# An antibody Fv against a Streptomyces ANTAR domain-containing protein

The starting design is an antibody Fv that sits on a largely helical surface of its target, an ANTAR domain-containing protein from Streptomyces.

Target: MSADTAAAVAAIRLGLQTLRHTALGDTADHEDQAHVLQALYDDRHREGSVLGMVSDMLTDLGLTLGDQGAEDAAEAVDEAAAYVQDSAGLRLERARTVLTGQRNRT

Starting design: VH: QVQLVQSGAEVKKPGASVKVSCKAFGYTFRKYKIHWVRQAPGQGLEWVGWIGRGRGRTNYAQKFQGRVTMTRDTSISTAYMELSRLRSDDTAVYYCARILPPSGGFRTFDYWGQGTMVTVSS VL: DIQMTQSPSSVSASVGDRVTIACRASQSIFAFVNWYQQRPGKAPQLLIYAAWNLASGVPSRFSGSGSGTDFTLTINSLQPEDFATYYCQQSESLPPTFGGGTKLEIK

Predicted structure:
């Protein structure tokens, strides 16, 4: 792992630990948990959400790998991007909607 | 503004081939798969296949396997669908559509071309 | 292939009415249903994705609900421009498959 990659992972780990504490800390309530769910995935503001950014990065990586001829890897990465967004992300969006009692507002 | 503009209507005889074009505007064409869907007069929607990103991998519905060829030219942001050995029951409006997510895992058609009527009559 | 069964095949309604259209999948698909509107002579347009999410620019009088196998599209306070044919579509697996359509006509 390069030094730049290791530094990036350390920064991400810190951010996720902060989100974890916000959602699961001693004083966390449903409003805190809904805000963390939105920070993890927001279909209308993908670039401002963790899984939205992950899915977008994997989508671009899949295209790059396909252009380079690594087609099996590109297919796996494309599938991963779709599952992050459509399976994981949309389920988190559903959870937030139910938690706040607001359908179709997310 | 995203737009897909298709070639004009075609009238063909049975046994002939038709090639429909779909030119994309307002987005990065090569990042998205393009699907093709047809609609016979007075009927519902039927999926024909898709052409992918990168090197242009294709996936065709079983009933069209062997008769359809999908290609693209990224230099002019254009996708093509060619259907050969035409029959009268191929008479339909043929649509191209963009899919979300761009990777194509779960298939939501967010923008459609205007449609190309292909009429097959003797 | 996942079959999508849509009902009713047609409905007559007046401006201001509330209309509900049903769609049933042949197997569980969670919420992977899209709804499209097709005006006469026009291409389909995306209304709703993932069962309940309005596409950009779609009026709030449209709503979707359901999960598993049973899904509905609801139009509240019908407007003149809403007289069209509506299709559901499963997005869970290839091939993507469509319901037979529901034609909404002016009474």
């Amino acid at each position: 792992m390069s030094a730049d990659t290791a530094a990036a992972v350390a920064a991400i780990r810190l951010g996720l630990q902060t989100l974890r504490h916000t959602a699961l800390g001693d004083t966390a309530d449903h409003e805190d948990q809904a805000h963390v769910l939105q920070a993890l995935y927001d279909d209308r503001h993908r670039e401002g959400s963790v899984l939205g950014m992950v899915s977008d990065m994997l989508t671009d990586l899949g295209l790059t790998l396909g252009d380079q001829g690594a087609e099996d890897a590109a297919e796996a990465v494309d599938e991963a991007a779709a599952y992050v967004q459509d399976s994981a992300g949309l389920r988190l969006e559903r959870a937030r909607t139910v938690l706040t009692g607001q359908r179709n507002r997310t | 503004q995203v737009q897909l503009v298709q070639s004009g209507a075609e009238v063909k005889k049975p046994g002939a081939s038709v090639k429909v074009s779909c030119k994309a505007f307002g987005y990065t064409f090569r990042k998205y798969k393009i699907h093709w869907v047809r609609q016979a007069p007075g009927q519902g929607l039927e999926w024909v296949g898709w052409i992918g990103r990168g090197r242009g991998r294709t996936n065709y519905a079983q009933k069209f396997q062997g008769r359809v060829t999908m290609t693209r030219d990224t230099s002019i942001s254009t996708a093509y669908m060619e259907l050969s050995r035409l029959r009268s029951d191929d008479t339909a409006v043929y649509y191209c559509a963009r899919i979300l997510p761009p990777s194509g895992g779960f298939r939501t058609f967010d923008y459609w071309g205007q449609g190309t009527m292909v009429t097959v009559s003797s | 292939d996942i079959q999508m069964t849509q009902s009713p095949s047609s409905v007559s309604a007046s401006v201001g009415d509330r209309v509900t259209i049903a769609c049933r999948a042949s197997q569980s698909i969670f919420a992977f249903v899209n709804w499209y509107q097709q005006r006469p002579g026009k291409a389909p347009q995306l209304l709703i994705y993932a069962a309940w999410n309005l596409a950009s620019g779609v009026p709030s009088r449209f709503s979707g609900s359901g999960s598993g196998t049973d899904f509905t599209l609801t139009i509240n306070s019908l407007q003149p421009e809403d007289f069209a044919t509506y299709y559901c579509q499963q997005s869970e697996s290839l091939p993507p498959t469509f319901g037979g359509g529901t034609k909404l006509e002016i009474k």

Numbering is sequential along each chain. Heavy R30, R53 and R57 form salt bridges with target D67, D78 and E75, respectively. Heavy F106 lies against target A82, Y83 and D86, while light F30, F32 and W52 extend the aromatic cover toward target R94. All structures and outcomes here come from computation, not from an assay. Each variant is compared with its parent, the best design so far.

## Heavy P102->Q + light W52->N

Can amides replace these rings?

Result: Predicted affinity holds about level. Heavy Q102 trades proline's contact with target T59 for a backbone hydrogen bond to target Q85, light N52 loses target R94, and the pose shifts. The parent stays.

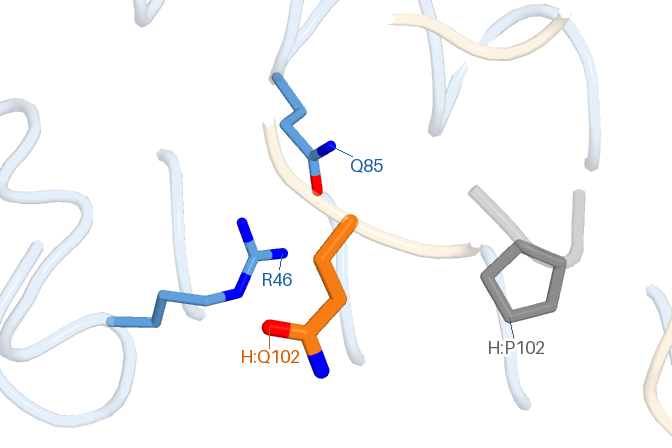
Heavy P102->Q near target R46 and Q85, with the old binder overlaid on the new pose, the old side chain gray, the new orange and target residues blue. Here and below, any dashes link polar atoms that lie close in one sampled model; the description keeps to bonds found in a majority of the models.

## Heavy R55->E + heavy F106->Y

What follows a charge reversal and an added hydroxyl?

Result: The pair is predicted to be harmless, but is not kept. The binder shifts, and neither new residue touches the target steadily. The contacts do not explain why this costs so little.

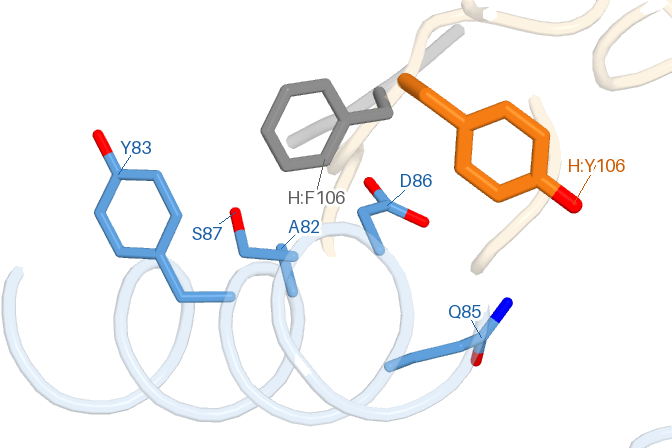
Heavy F106->Y beside target A82, Y83 and D86.

## Heavy R53->K + heavy F106->W

What if charge and aromatic character are both preserved?

Result: The modelled interaction gets far weaker, and the parent stands. No reliable pose emerges. Heavy R53 had engaged target T59, L63 and D78, which lysine may not reproduce, but neither substitution is isolated.

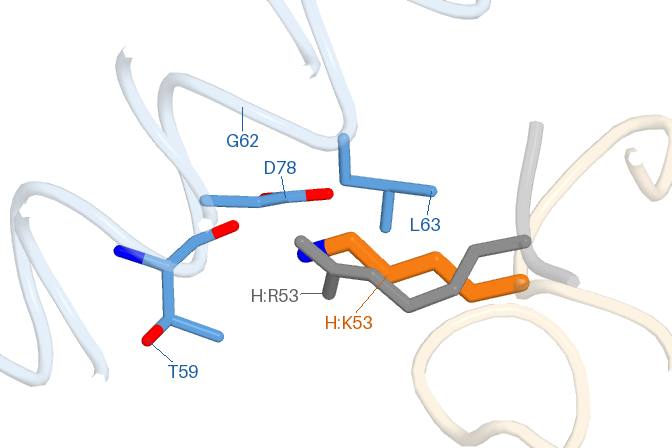
Heavy R53->K laid onto the parent's pose, near target T59, L63 and D78.

## Heavy G105->Q + light F30->V

How does enlarging one residue and shrinking another play out?

Result: Little change in affinity is expected, so the parent remains. Heavy Q105 only grazes target E79. Light V30 still rests against target R91, suggesting that this contact needs no ring.

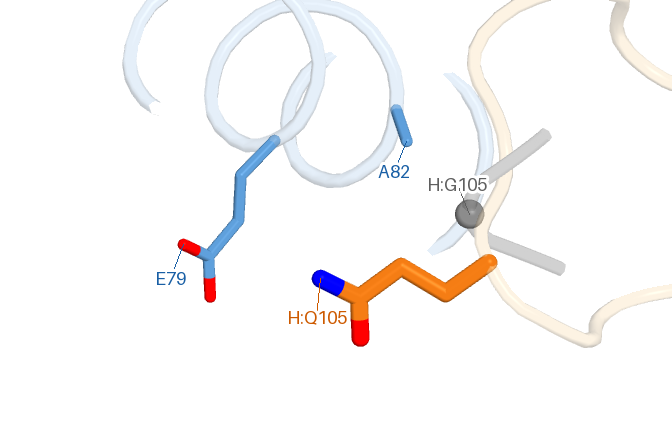
Heavy G105->Q with target E79 and A82.

## Heavy K31->V + heavy S103->E

What does a more negative binder do?

Result: These substitutions are expected to reduce affinity sharply and are dropped. Heavy K31 had touched target L63, and heavy S103 had hydrogen-bonded to the backbone of target D78. Glutamate may be repelled there, though the variant cannot be placed confidently.

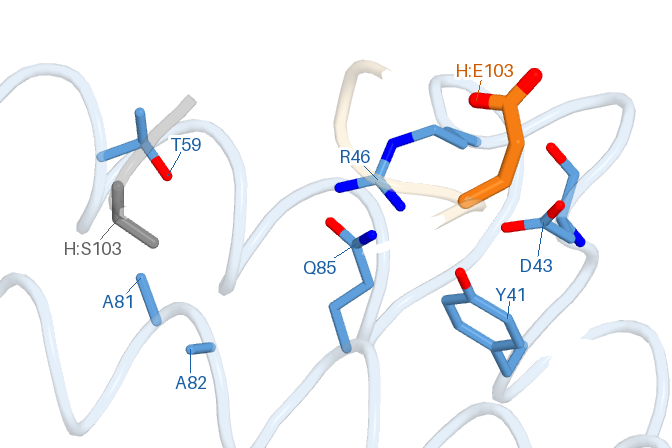
Heavy S103->E laid onto the parent's pose, near target T59, A81 and Q85.

## Heavy R53->Q + heavy P102->T

Do neutral polar residues suit the area around target T59?

Result: The pair is predicted to be very harmful and is discarded. Glutamine cannot form arginine's salt bridge to target D78, and threonine may loosen the loop. Without a dependable pose, both explanations are tentative.

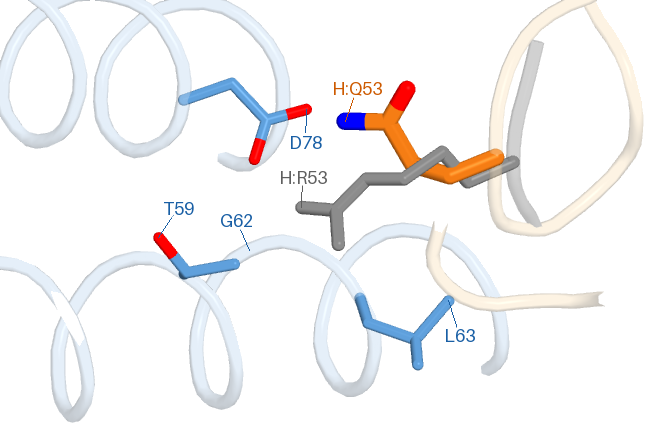
Heavy R53->Q laid onto the parent's pose, beside target T59, L63 and D78.

## Heavy G54->L + heavy F106->W

What does extra hydrophobic bulk bring?

Result: The modelled interaction is about as strong, and the parent stays. In a shifted pose, heavy L54 settles against target L63, A74 and D78, while heavy W106 only brushes the surface. Salt bridges from heavy R55 and R107 to target E71 and D86 may help offset that looser fit.

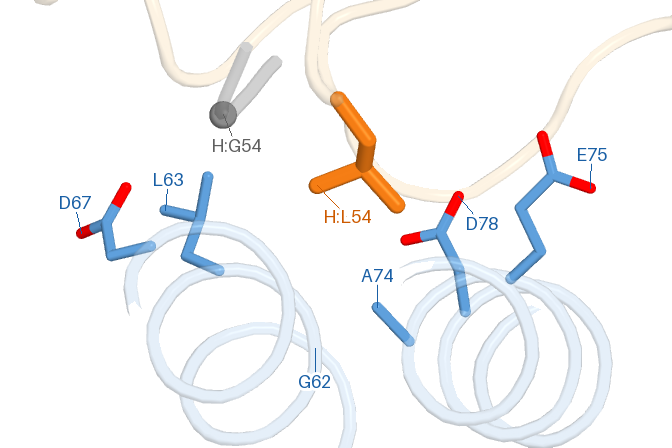
Heavy G54->L among target L63, A74 and D78.

## Heavy R53->W + heavy R55->T

Can uncharged residues stand in for these arginines?

Result: The modelled interaction gets weaker, so neither is kept. Removing positive charge beside an acidic surface is a plausible cause, but the pose is too uncertain to tell.

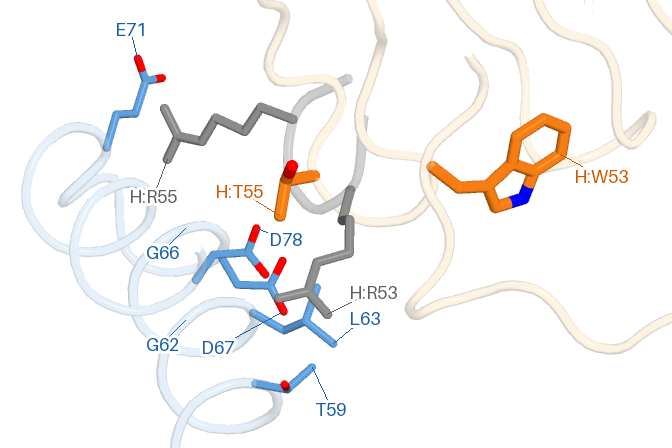
Heavy R53->W + heavy R55->T near target L63, D67, E71 and D78.

## Heavy R57->K + heavy P101->S

Does it matter which basic residue faces target E75?

Result: The variant is predicted to be harmless, and the parent remains. Heavy K57 loses the salt bridge to target E75, which therefore seems dispensable here. Heavy S101, like the proline, makes only glancing contact.

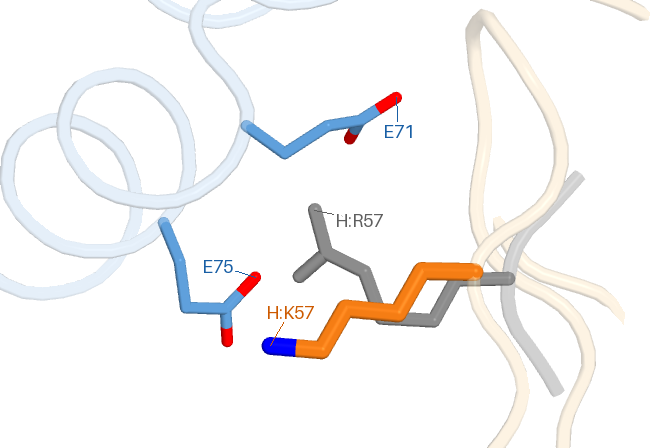
Heavy R57->K with target E71 and E75.

## Heavy R53->W + light N53->R

Suppose one chain loses an arginine and the other gains one?

Result: Expected affinity hardly moves, and neither is adopted. Heavy W53 lies against target L63, A74 and D78 without the old salt bridge, while light R53 pairs with target D43 and E93. A gain may be balancing a loss.

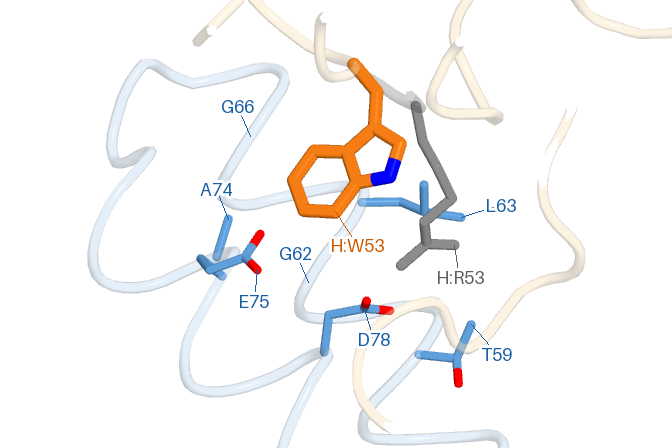
Heavy R53->W beside target L63, A74 and D78.

## Heavy G54->V + heavy S103->N

How do modestly larger loop residues fare?

Result: The predicted effect is neutral, leaving the parent in place. Heavy V54 only skims the target. Heavy N103 exchanges serine's hydrogen bond to the target D78 backbone for bonds to target T59 and Q85, apparently an even trade.

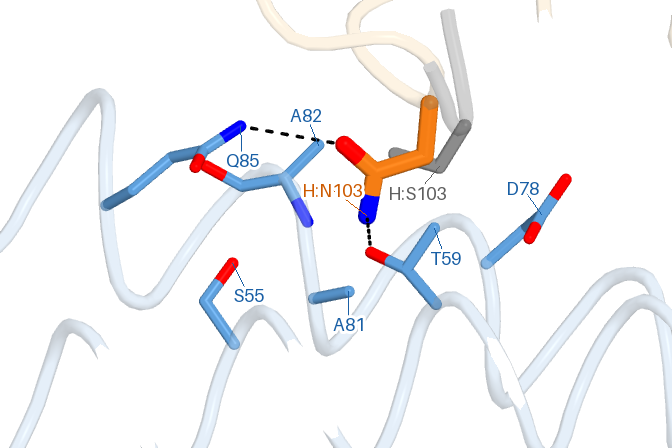
Heavy S103->N near target T59, D78 and Q85.

## Heavy W50->L + light F32->H

What happens when these aromatics become smaller?

Result: The pair is expected to enhance affinity, and this variant becomes the parent. Where light F32 leaned on target D86 and S87, histidine touches target Y83 and hydrogen-bonds to S87. A polar ring may suit this partly polar patch. Heavy position 50 has no steady target contact before or after, but could contribute indirectly.

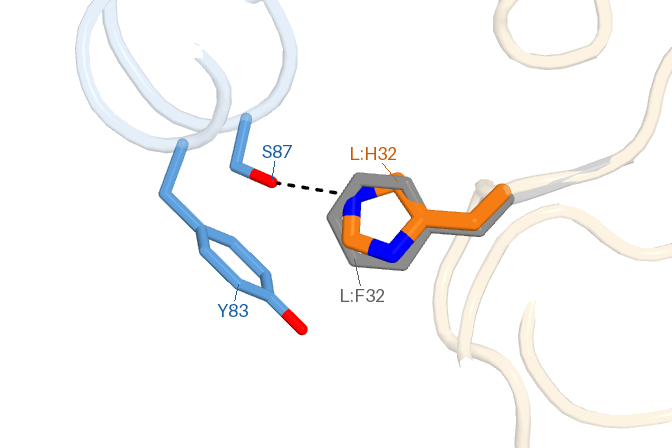
Light F32->H with target Y83 and S87, the old binder overlaid on the new pose.

## Heavy K33->H + heavy G104->K

What if a lysine moves from one heavy loop to another?

Result: The move is predicted to be harmful and is not carried forward. Heavy H33, like the lysine, scarcely reaches target D78. Heavy K104 sits near target R46, suggesting repulsion, and heavy P101 loses its backbone hydrogen bond to target Q85.

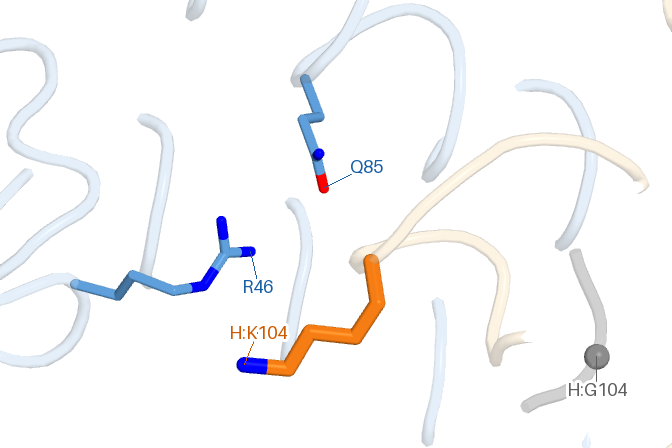
Heavy G104->K near target R46 and Q85, the old binder overlaid on the new pose.

## Heavy K33->Y + light N53->K

And if the lysine goes to the light chain, with tyrosine in its place?

Result: The modelled interaction gets stronger, making this the parent. Both positions had been marginal. Now heavy Y33 hydrogen-bonds to target D78, and light K53 forms salt bridges with target D43 and E93. A hydroxyl and a positive charge both suit carboxylates, so either may contribute.

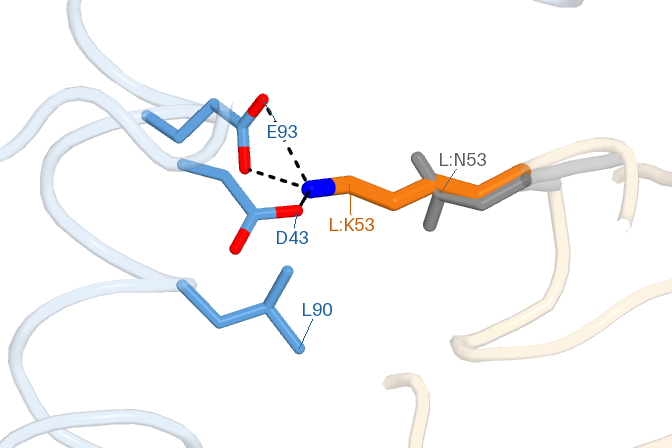
Light N53->K with target D43, L90 and E93, the old binder overlaid on the new pose.

## Heavy R30->K + light W52->Q

How much rides on this arginine and tryptophan?

Result: Replacing them is predicted to be harmless, though the parent stays. Heavy K30 gives up the salt bridge to target D67, and light Q52 loses tryptophan's contact with target L90. Neither contact appears essential.

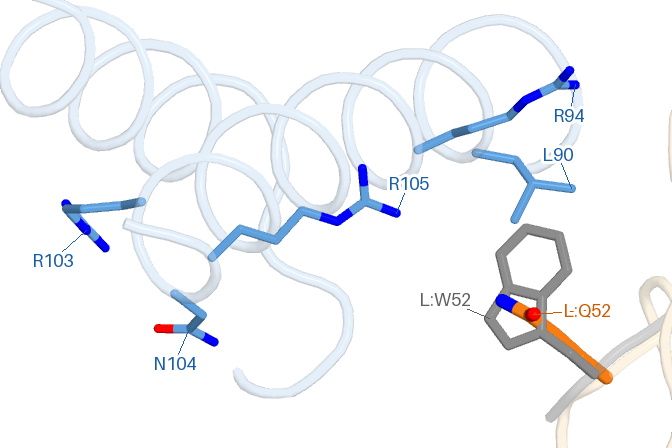
Light W52->Q near target L90 and R94.

## Heavy R57->K + light W52->D

What about an acid in place of that tryptophan, alongside an arginine-to-lysine swap?

Result: Affinity is expected to stay similar, and the parent is retained. Heavy K57 keeps the salt bridge to target E75 but loses those to E71 and D72. Light D52 leaves target L90 and pairs with target R94, perhaps compensating.

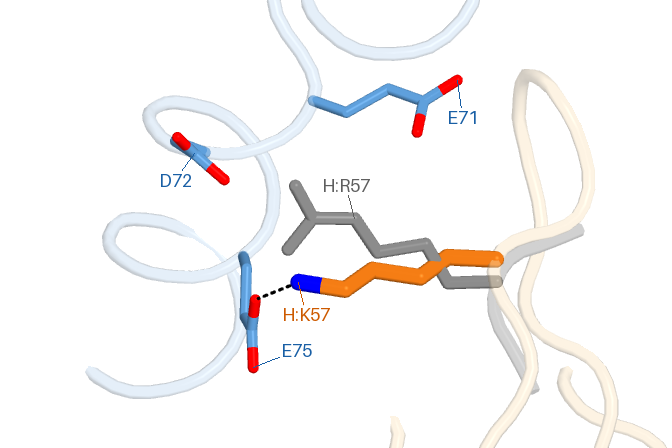
Heavy R57->K facing target E71, D72 and E75.

## What does this target want?

The best design carries heavy K33->Y + heavy W50->L + light F32->H + light N53->K. Its predicted interaction is far stronger than the starting design's, with moderate confidence in the modelled interface.

Final design: VH: QVQLVQSGAEVKKPGASVKVSCKAFGYTFRKYYIHWVRQAPGQGLEWVGLIGRGRGRTNYAQKFQGRVTMTRDTSISTAYMELSRLRSDDTAVYYCARILPPSGGFRTFDYWGQGTMVTVSS VL: DIQMTQSPSSVSASVGDRVTIACRASQSIFAHVNWYQQRPGKAPQLLIYAAWKLASGVPSRFSGSGSGTDFTLTINSLQPEDFATYYCQQSESLPPTFGGGTKLEIK

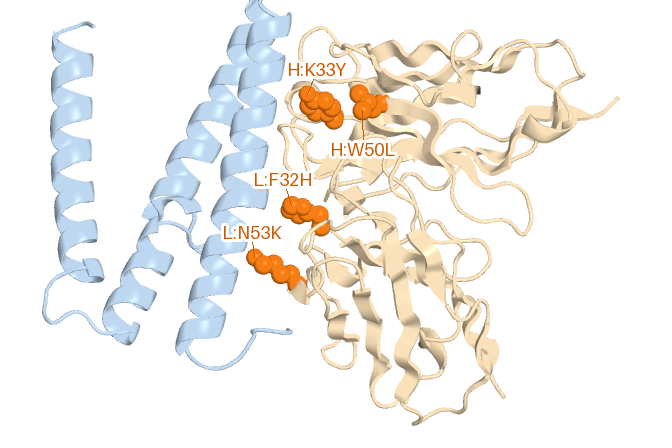
The final complex, with the target pale blue, the binder pale orange and side chains that differ from the start as orange spheres.

The predictions favor basic residues and hydrogen-bond donors facing the target's acids: heavy R53 and Y33 at target D78, heavy R57 at target E71, D72 and E75, and light K53 at target D43 and E93. They also favor a polar ring at light 32, near target D86 and S87. Heavy F106 and light F30 and W52 supply packing, though each tolerates some replacement. The retained substitutions arrive in pairs, so their individual shares are unknown.

The predictions argue against lysine at heavy 104, near target R46, and glutamate at heavy 103, although each is tested only with a partner. They also favor leaving heavy R53 alone, since its replacement is tolerated only in the variant that adds salt bridges through light 53.